# Reading the side chains of a minibinder against a YppE family protein

Target, a YppE family protein from Bacillaceae: MKIEELIIGTEKMKDYLTKTDEIYESVRETKEEADFYSTIKPFVDEIHEYSEQWCEQASNWVKENKPRNIYPQQLDAAKENLREICVQAFFPKTSYSRFKHNVHSINYTLEKLLTEIRKKEK

Starting minibinder, 67 residues: MEELFKEIIEVAKKYGETTGVMGAENFIKHYKDDREKAKEMLEFLIKLVTNKDAKEELKEIYKKYFN

This is the structural model for those sequences.
């Protein structure tokens, strides 16, 4: 897999994270319930499938290149956290502080990966 | 089908699967009498939960009501 494809894929993970965060902010404001079949399930299924593929590719890159500041376990944690919060975002009862902590944690891991990939791109 | 949803929610609460509780409650509001959609929702929930014991208990509920 080309390094460019991993950069694009990691930026798509960031886009999913941004969309998840935007959903939560909207849901907290409006208190409107999303439909399970037309909205929640398709969004979650898409993210779960994509994040699994991304994590495999990113982990392989990290194992091959051994960047100093990121490890496969962090990538797996970011995947699992995104899998959880993309569902949680639809529910106003979700803890704000815990949700935002997870958003920041996932973003930190994704940005760290991008930084290390871009170092190799040079 | 109330018994099915009660069992699902009880397992989700037992293992701290808060997202599963909220998902099941959302589903019940609109689809409580739709057996095929309830089956699909349970399949989704089994895939969603990460706790191995919760996942296994949900699978036993699936066998009880759909197999």
């Amino acid at each position: 897999m080309k390094i460019e494809e991993l950069i694009i894929g990691t930026e798509k993970m960031k886009d999913y994270l941004t969309k998840t965060d935007e959903i939560y902010e909207s849901v907290r404001e409006t208190k409107e319930e999303a439909d399970f079949y037309s909205t929640i399930k398709p969004f979650v299924d898409e993210i779960h499938e994509y994040s699994e593929q991304w994590c495999e590719q990113a982990s392989n890159w990290v194992k091959e290149n051994k960047p100093r500041n990121i490890y496969p376990q962090q990538l797996d944690a970011a995947k699992e956290n995104l899998r959880e919060i993309c569902v949680q975002a639809f529910f106003p009862k979700t803890s704000y502080s815990r949700f935002k902590h997870n958003v920041h944690s996932i973003n930190y891991t994704l940005e760290k990966l991008l930084t290390e990939i871009r170092k190799k791109e040079k | 089908m109330e018994e099915l949803f009660k069992e699902i929610i009880e397992v989700a609460k037992k293992y701290g699967e808060t997202t599963g509780v909220m998902g099941a409650e959302n589903f019940i509001k609109h689809y409580k009498d739709d057996r095929e959609k309830a089956k699909e929702m349970l399949e989704f929930l089994i895939k969603l939960v990460t706790n191995k014991d919760a996942k296994e208990e949900l699978k036993e509920i699936y066998k009880k009501y759909f197999n």

The site on the target combines helices and loops. The loops supply a stretch from E33 to Y37, with the aromatic F36 and Y37, and another bearing F91, K93 and T94. The helices add nonpolar I40, V44 and V87 among polar residues such as K41, D45, H48, E80, N81, E84 and Q88.

All structures and binding outcomes here come from computation, not experiment. Each variant is built on the best design so far, called the parent, and compared with it. Swaps always refer to binder residues. The first parent is the starting design, for which no reliable bound pose is predicted.

## T50R

Against the parent, T50R is predicted to make a better binder. A well-defined complex now appears, with the binder's loop residue R50 forming a salt bridge to target E84. It also hydrogen bonds to target N81 and the backbone of E80, and rests against E80. Arginine's reach and positive charge probably suit this acidic patch in a way that short, neutral threonine cannot. The swap is carried forward.

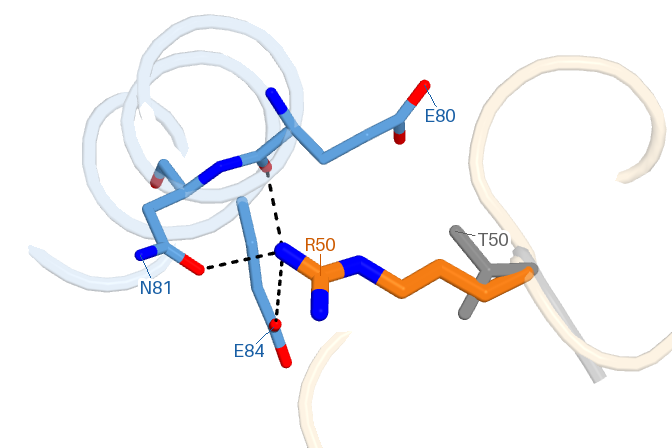
T50R beside target E80, N81 and E84, with the old side chain gray, the new one orange and the target's residues blue. Here and below, any dashes link polar atoms that lie close in one sampled model; the discussion ignores those that don't recur across predictions.

## T19Y

T19Y presumably makes the binder inferior to the parent. In binder helix 2, T19 hydrogen bonds to target E84 and Q88 and fits against both, as well as V87. With tyrosine, the complex can no longer be placed with confidence. The hydroxyl survives, but at the end of a large ring that may not fit here. T19 stays.

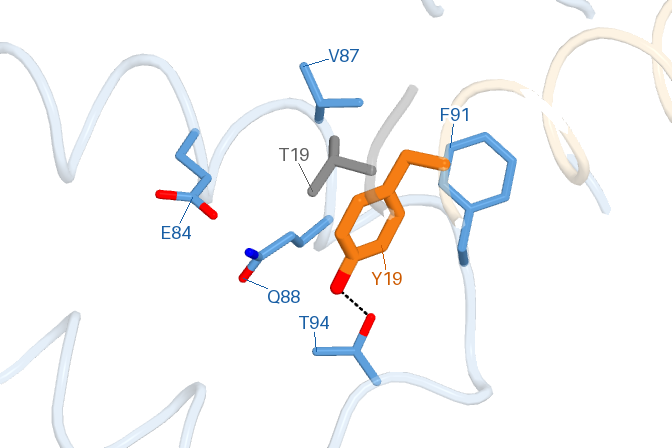
T19Y with target E84, V87, Q88, F91 and T94.

## N26M

N26M is predicted to be detrimental to binding. The binder's N26, in helix 2, hydrogen bonds to target E33 and the backbone of A34 and F36, while leaning on F91. Methionine lies against target F36, I40 and F91 but cannot replace those bonds.

Binder H30 gains a hydrogen bond to target E33. However, binder T19 loses its bond to target E84, and binder F27 and Y31 lose packing on target F36 and D35, respectively. An amide that pairs with the loop's backbone seems worth more than extra hydrophobic surface, and N26 stays.

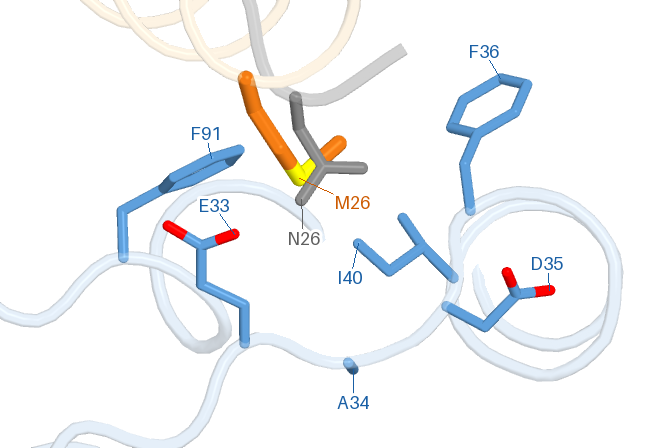
N26M with target E33, A34, D35, F36, I40 and F91.

## N26L+F44M

For predicted binding, N26L+F44M is very harmful. No dependable pose remains. Leucine removes the hydrogen bonding at binder position 26, while methionine replaces the helix 3 ring that sits against target F36, K41 and V44. Either loss could matter, and the pair doesn't tell us how to divide the blame. Both swaps are dropped.

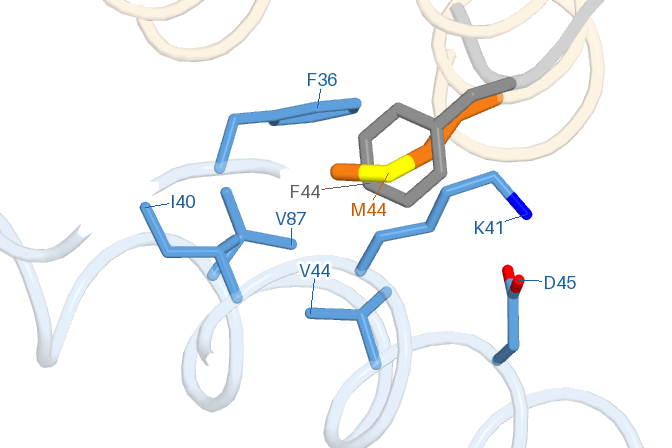
F44M with target F36, I40, K41, V44, D45 and V87.

## F5Y+M22E

When F5Y+M22E is introduced, predicted binding declines. The pose again becomes uncertain. Binder F5, in helix 1, has no consistent target contact, whereas M22, in helix 2, lies on target F91. A carboxylate is a poor partner for that ring's face, so M22E is the natural suspect, though F5Y could also disturb the binder's fold. The parent is unchanged.

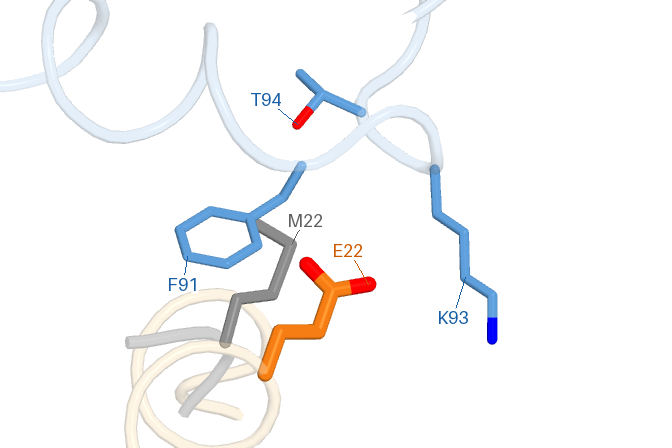
M22E near target F91, K93 and T94.

## G23V

G23V is predicted to leave a far better binder than the parent. Glycine at this helix 2 position only grazes target F36 and F91, but valine packs against both rings. The likely explanation is that a compact hydrophobic side chain fills space that glycine leaves empty. Binder T19 loses its hydrogen bond to target E84, apparently an affordable price. The parent now carries T50R+G23V.

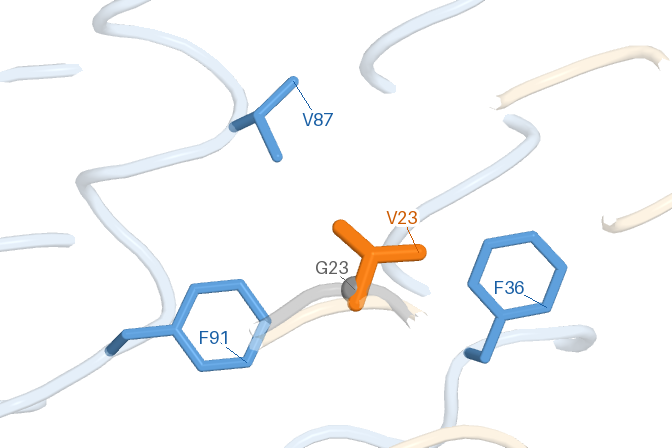
G23V with target F36, V87 and F91.

## M22Y+E40D+K47M

M22Y+E40D+K47M presumably leaves binding about on par with the parent. Binder Y22 keeps the contact with target F91 and extends to K93. In binder helix 3, D40 hydrogen bonds to and rests on target Y37, just as E40 does. Binder K47 only brushes target R83, and M47 finds no lasting partner here. Binder T19 also loses its hydrogen bond to target Q88. Small gains and losses may cancel, and none of these swaps is kept from this variant.

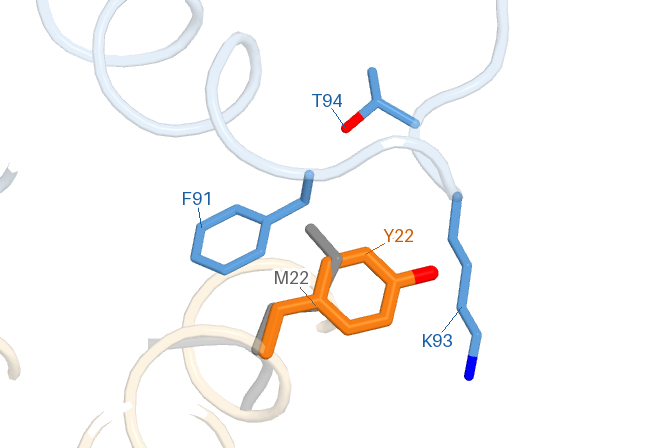
M22Y near target F91, K93 and T94.

## Y31F

Y31F is predicted to be detrimental to binding. The binder's Y31, in helix 2, hydrogen bonds to target D35 and lies against D35 and Y37. Phenylalanine lacks only the hydroxyl, yet holds no steady contact with the target, and binder N26 loses its bond to the backbone of target F36. The hydroxyl probably holds the ring in place and helps position the target loop. Y31 stays.

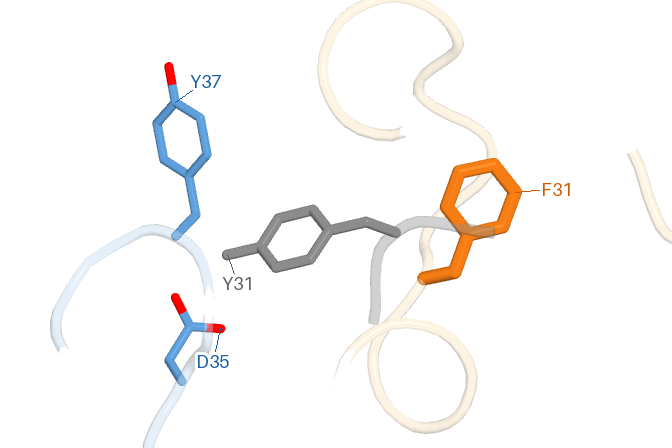
Y31F beside target D35 and Y37.

## K37N

For binding, K37N is expected to be very harmful. Binder K37, in helix 3, packs against target Y37. Asparagine still touches that ring and adds hydrogen bonding to it, including through the backbone, while binder F27 gains contact with it too. The one loss is the bond from binder N26 to the backbone of target F36.

The contacts don't readily explain so large a drop. Lysine's long chain may suit the ring better, or the loop may shift unfavorably. K37 stays.

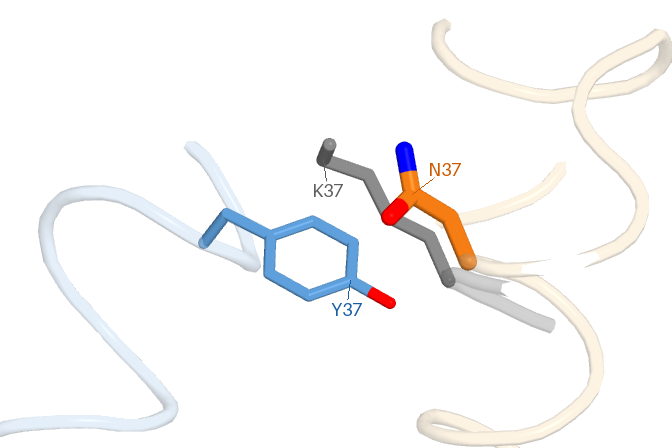
K37N beside target Y37.

## K37L+F44H

With K37L+F44H in the parent, predicted binding falls sharply. The binder has no trustworthy pose. Leucine is shorter than lysine and uncharged, which changes the partner for target Y37, and histidine puts a smaller, more polar ring against target F36, K41 and V44. Their separate effects are unknown, and neither is kept.

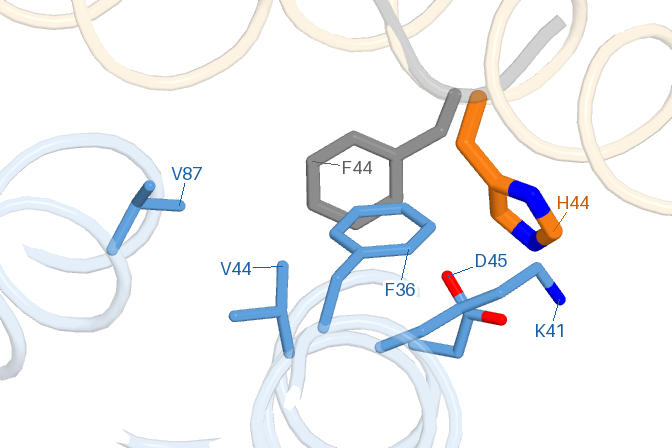
F44H, with the variant laid onto the earlier design's pose, near target F36, K41, V44, D45 and V87.

## F27H+R50I

F27H+R50I is predicted to leave a much poorer binder. Binder I50 scarcely reaches target E84, so the salt bridge is gone. In helix 2, binder H27 gives up phenylalanine's packing on target F36 and instead touches and hydrogen bonds to Y37.

Binder K37 gains a backbone hydrogen bond to target Y37, but binder E40 loses its bond to that residue. Target F36 also loses its backbone bond with binder N26 and its packing with binder M41. Both ends of the interface are disturbed, so either swap could be responsible. The parent stands.

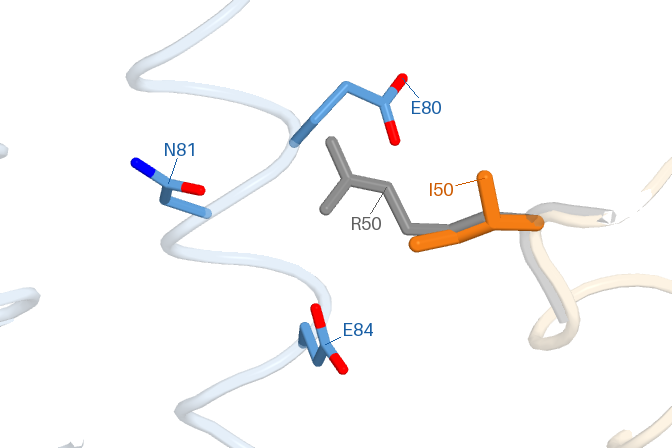
R50I beside target E80, N81 and E84.

## K47E

K47E presumably leaves the binder roughly on par with the parent. Where binder K47 just skims target R83, glutamate forms a salt bridge with it and a hydrogen bond to target H48. These look attractive, but exposed polar pairs compete with water and may yield little net gain. The swap is not adopted.

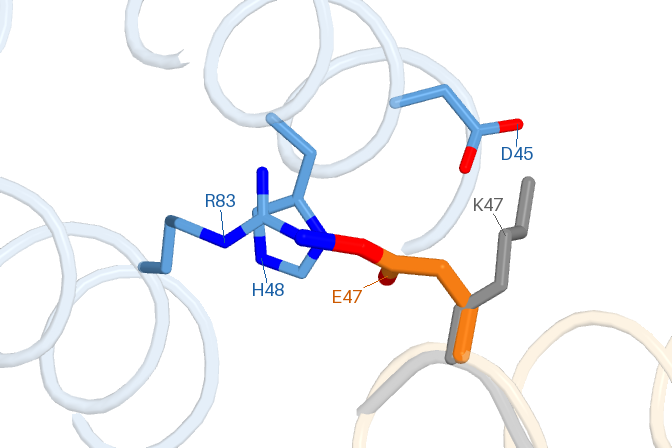
K47E with target D45, H48 and R83.

## M22L+Y31N

M22L+Y31N is predicted to be severely detrimental. Binder L22 still lies on target F91. Binder N31 keeps a hydrogen bond to target D35 but loses tyrosine's packing on D35 and Y37. Farther off, binder T19 stops packing on target Q88, and binder L48 on target V87.

Taken with Y31F, this suggests that position 31 needs both ring and hydroxyl, though M22L may share the blame. Both swaps are discarded.

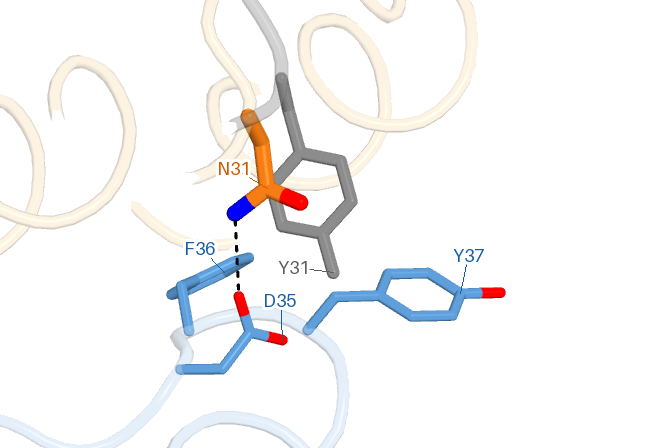
Y31N with target D35, F36 and Y37.

## K29R+L48I

For predicted binding, K29R+L48I is largely inconsequential. Binder R29, in helix 2, preserves lysine's salt bridge to target E33 and adds packing against it. In helix 3, binder I48 only grazes target V44, H48 and V87, whereas leucine sits against V87.

Binder K47 gains a salt bridge to target D45. Binder N26 gains packing on target E33, but loses it on F91, along with its bond to the F36 backbone, and binder T19 loses its bond to target Q88. The exchange seems to even out, and the parent stays.

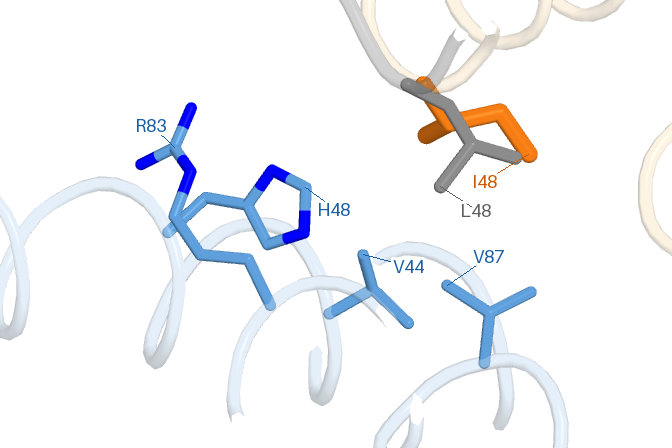
L48I with target V44, H48, R83 and V87.

## K47M+L48V+E56K

When K47M+L48V+E56K is introduced, predicted binding improves. Binder M47 now lies against target H48, and the smaller V48 retains leucine's contact with target V87. Position 56, in binder helix 4, has no regular target contact before or after. Binder T19 loses its hydrogen bond to target Q88.

Helix 3 may sit more comfortably, or the added positive charge at 56 may help at a distance, but no swap can be credited alone. All three join the parent.

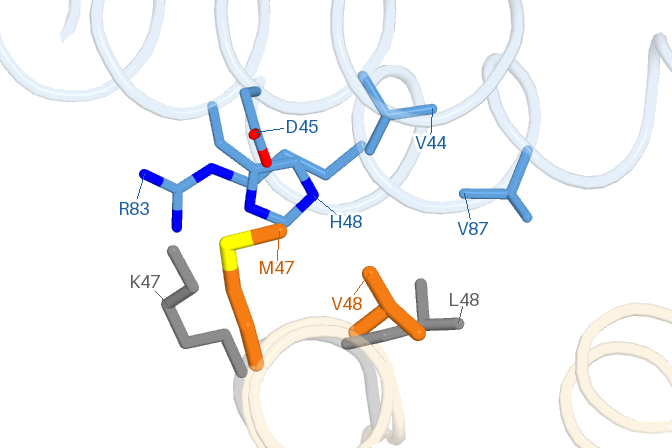
L48V and K47M with target V44, D45, H48, R83 and V87.

## F44I

Against the parent, F44I is predicted to make a far poorer binder. Isoleucine touches the same target residues, F36, K41 and V44. Binder E40 trades packing on target Y37 for packing and a salt bridge with target K41, binder T19 regains its bond to target Q88, and binder V48 comes off target V87.

Having the same neighbors need not mean filling the same space. Phenylalanine's broad, nonpolar ring probably fits best, which is consistent with the variants containing methionine or histidine here. F44 stays.

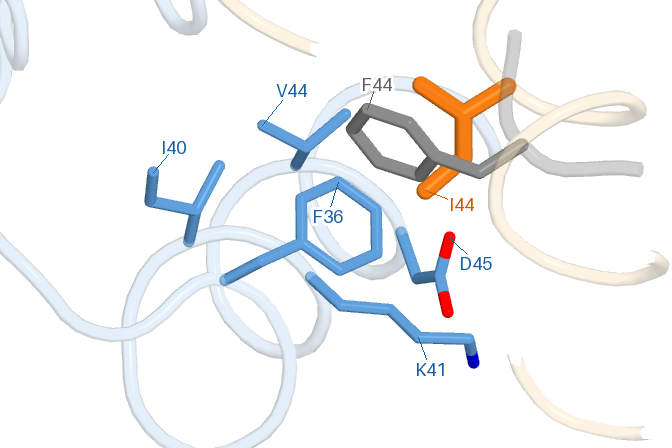
F44I with target F36, I40, K41, V44 and D45.

## G20L+K39R+M47K

G20L+K39R+M47K presumably leaves binding about level with the parent. Binder positions 20, in helix 2, and 39, in helix 3, make no sustained target contact either way. Binder K47 exchanges methionine's packing on target H48 for a salt bridge to D45, while binder V48 picks up contact with H48. Position 47 looks tolerant, which argues against giving methionine sole credit for the earlier gain. These swaps are not retained.

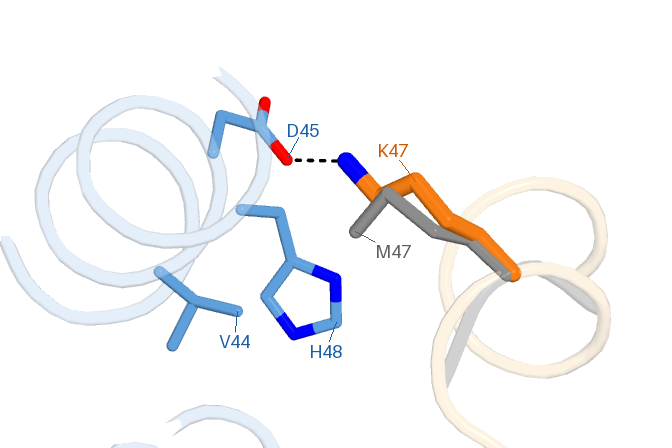
M47K with target V44, D45 and H48.

## H30T+E40D

H30T+E40D is predicted to be beneficial for binding. Binder T30, in helix 2, only brushes target D35, as histidine does. Binder D40 keeps glutamate's hydrogen bond and packing with target Y37. The contacts don't explain the gain, and since E40D also appears in a neutral combination, it can't be singled out. Both swaps are carried forward.

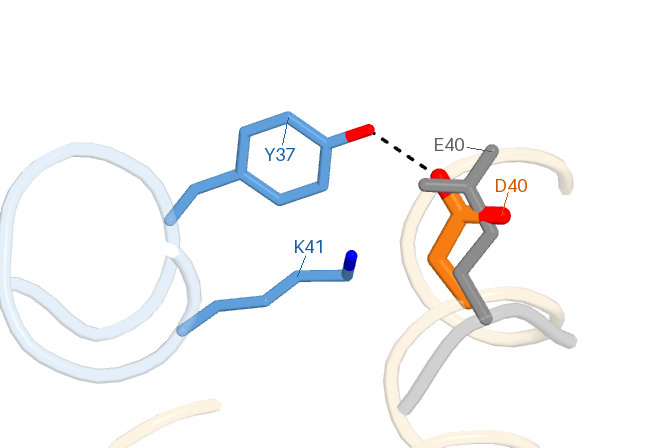
E40D beside target Y37 and K41.

## The resulting design

The best design overall carries G23V+H30T+E40D+K47M+L48V+T50R+E56K. It has a confidently modelled interface and is predicted to bind far better than the start.

Final sequence: MEELFKEIIEVAKKYGETTGVMVAENFIKTYKDDREKAKDMLEFLIMVVRNKDAKKELKEIYKKYFN

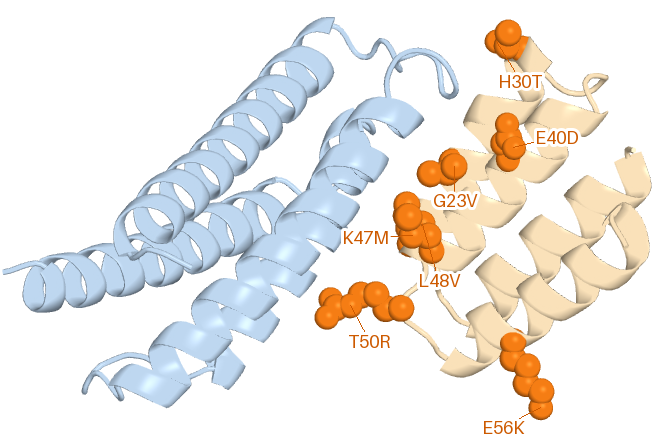
The whole final complex, with the target pale blue, the binder pale orange and side chains that differ from the start as orange spheres.

## What this target wants from a binder

The predictions favor a hydrophobic center built around target F36 and F91. Binder V23 meets both rings, M22 covers F91, and F27, M41 and F44 gather on F36. Compact valine at 23 and phenylalanine at 44 have the clearest support. Binder T19 and V48 extend the packing to target V87.

Around that center, they favor specific polar partners: asparagine at binder position 26 for the target loop's backbone, tyrosine at 31 for target D35 and Y37, lysine at 37 against target Y37, and arginine at 50 for target E84. A basic residue at 29 pairs with target E33, and an acidic one at 40 with target Y37. Position 47 accepts varied chemistry.

The modelled results argue against a bulky ring at 19, hydrophobic replacements at 26, removing the hydroxyl at 31, and smaller side chains at 37 or 44. They also counsel against trusting a new hydrogen bond or salt bridge on its own, since several variants gain one with no predicted benefit.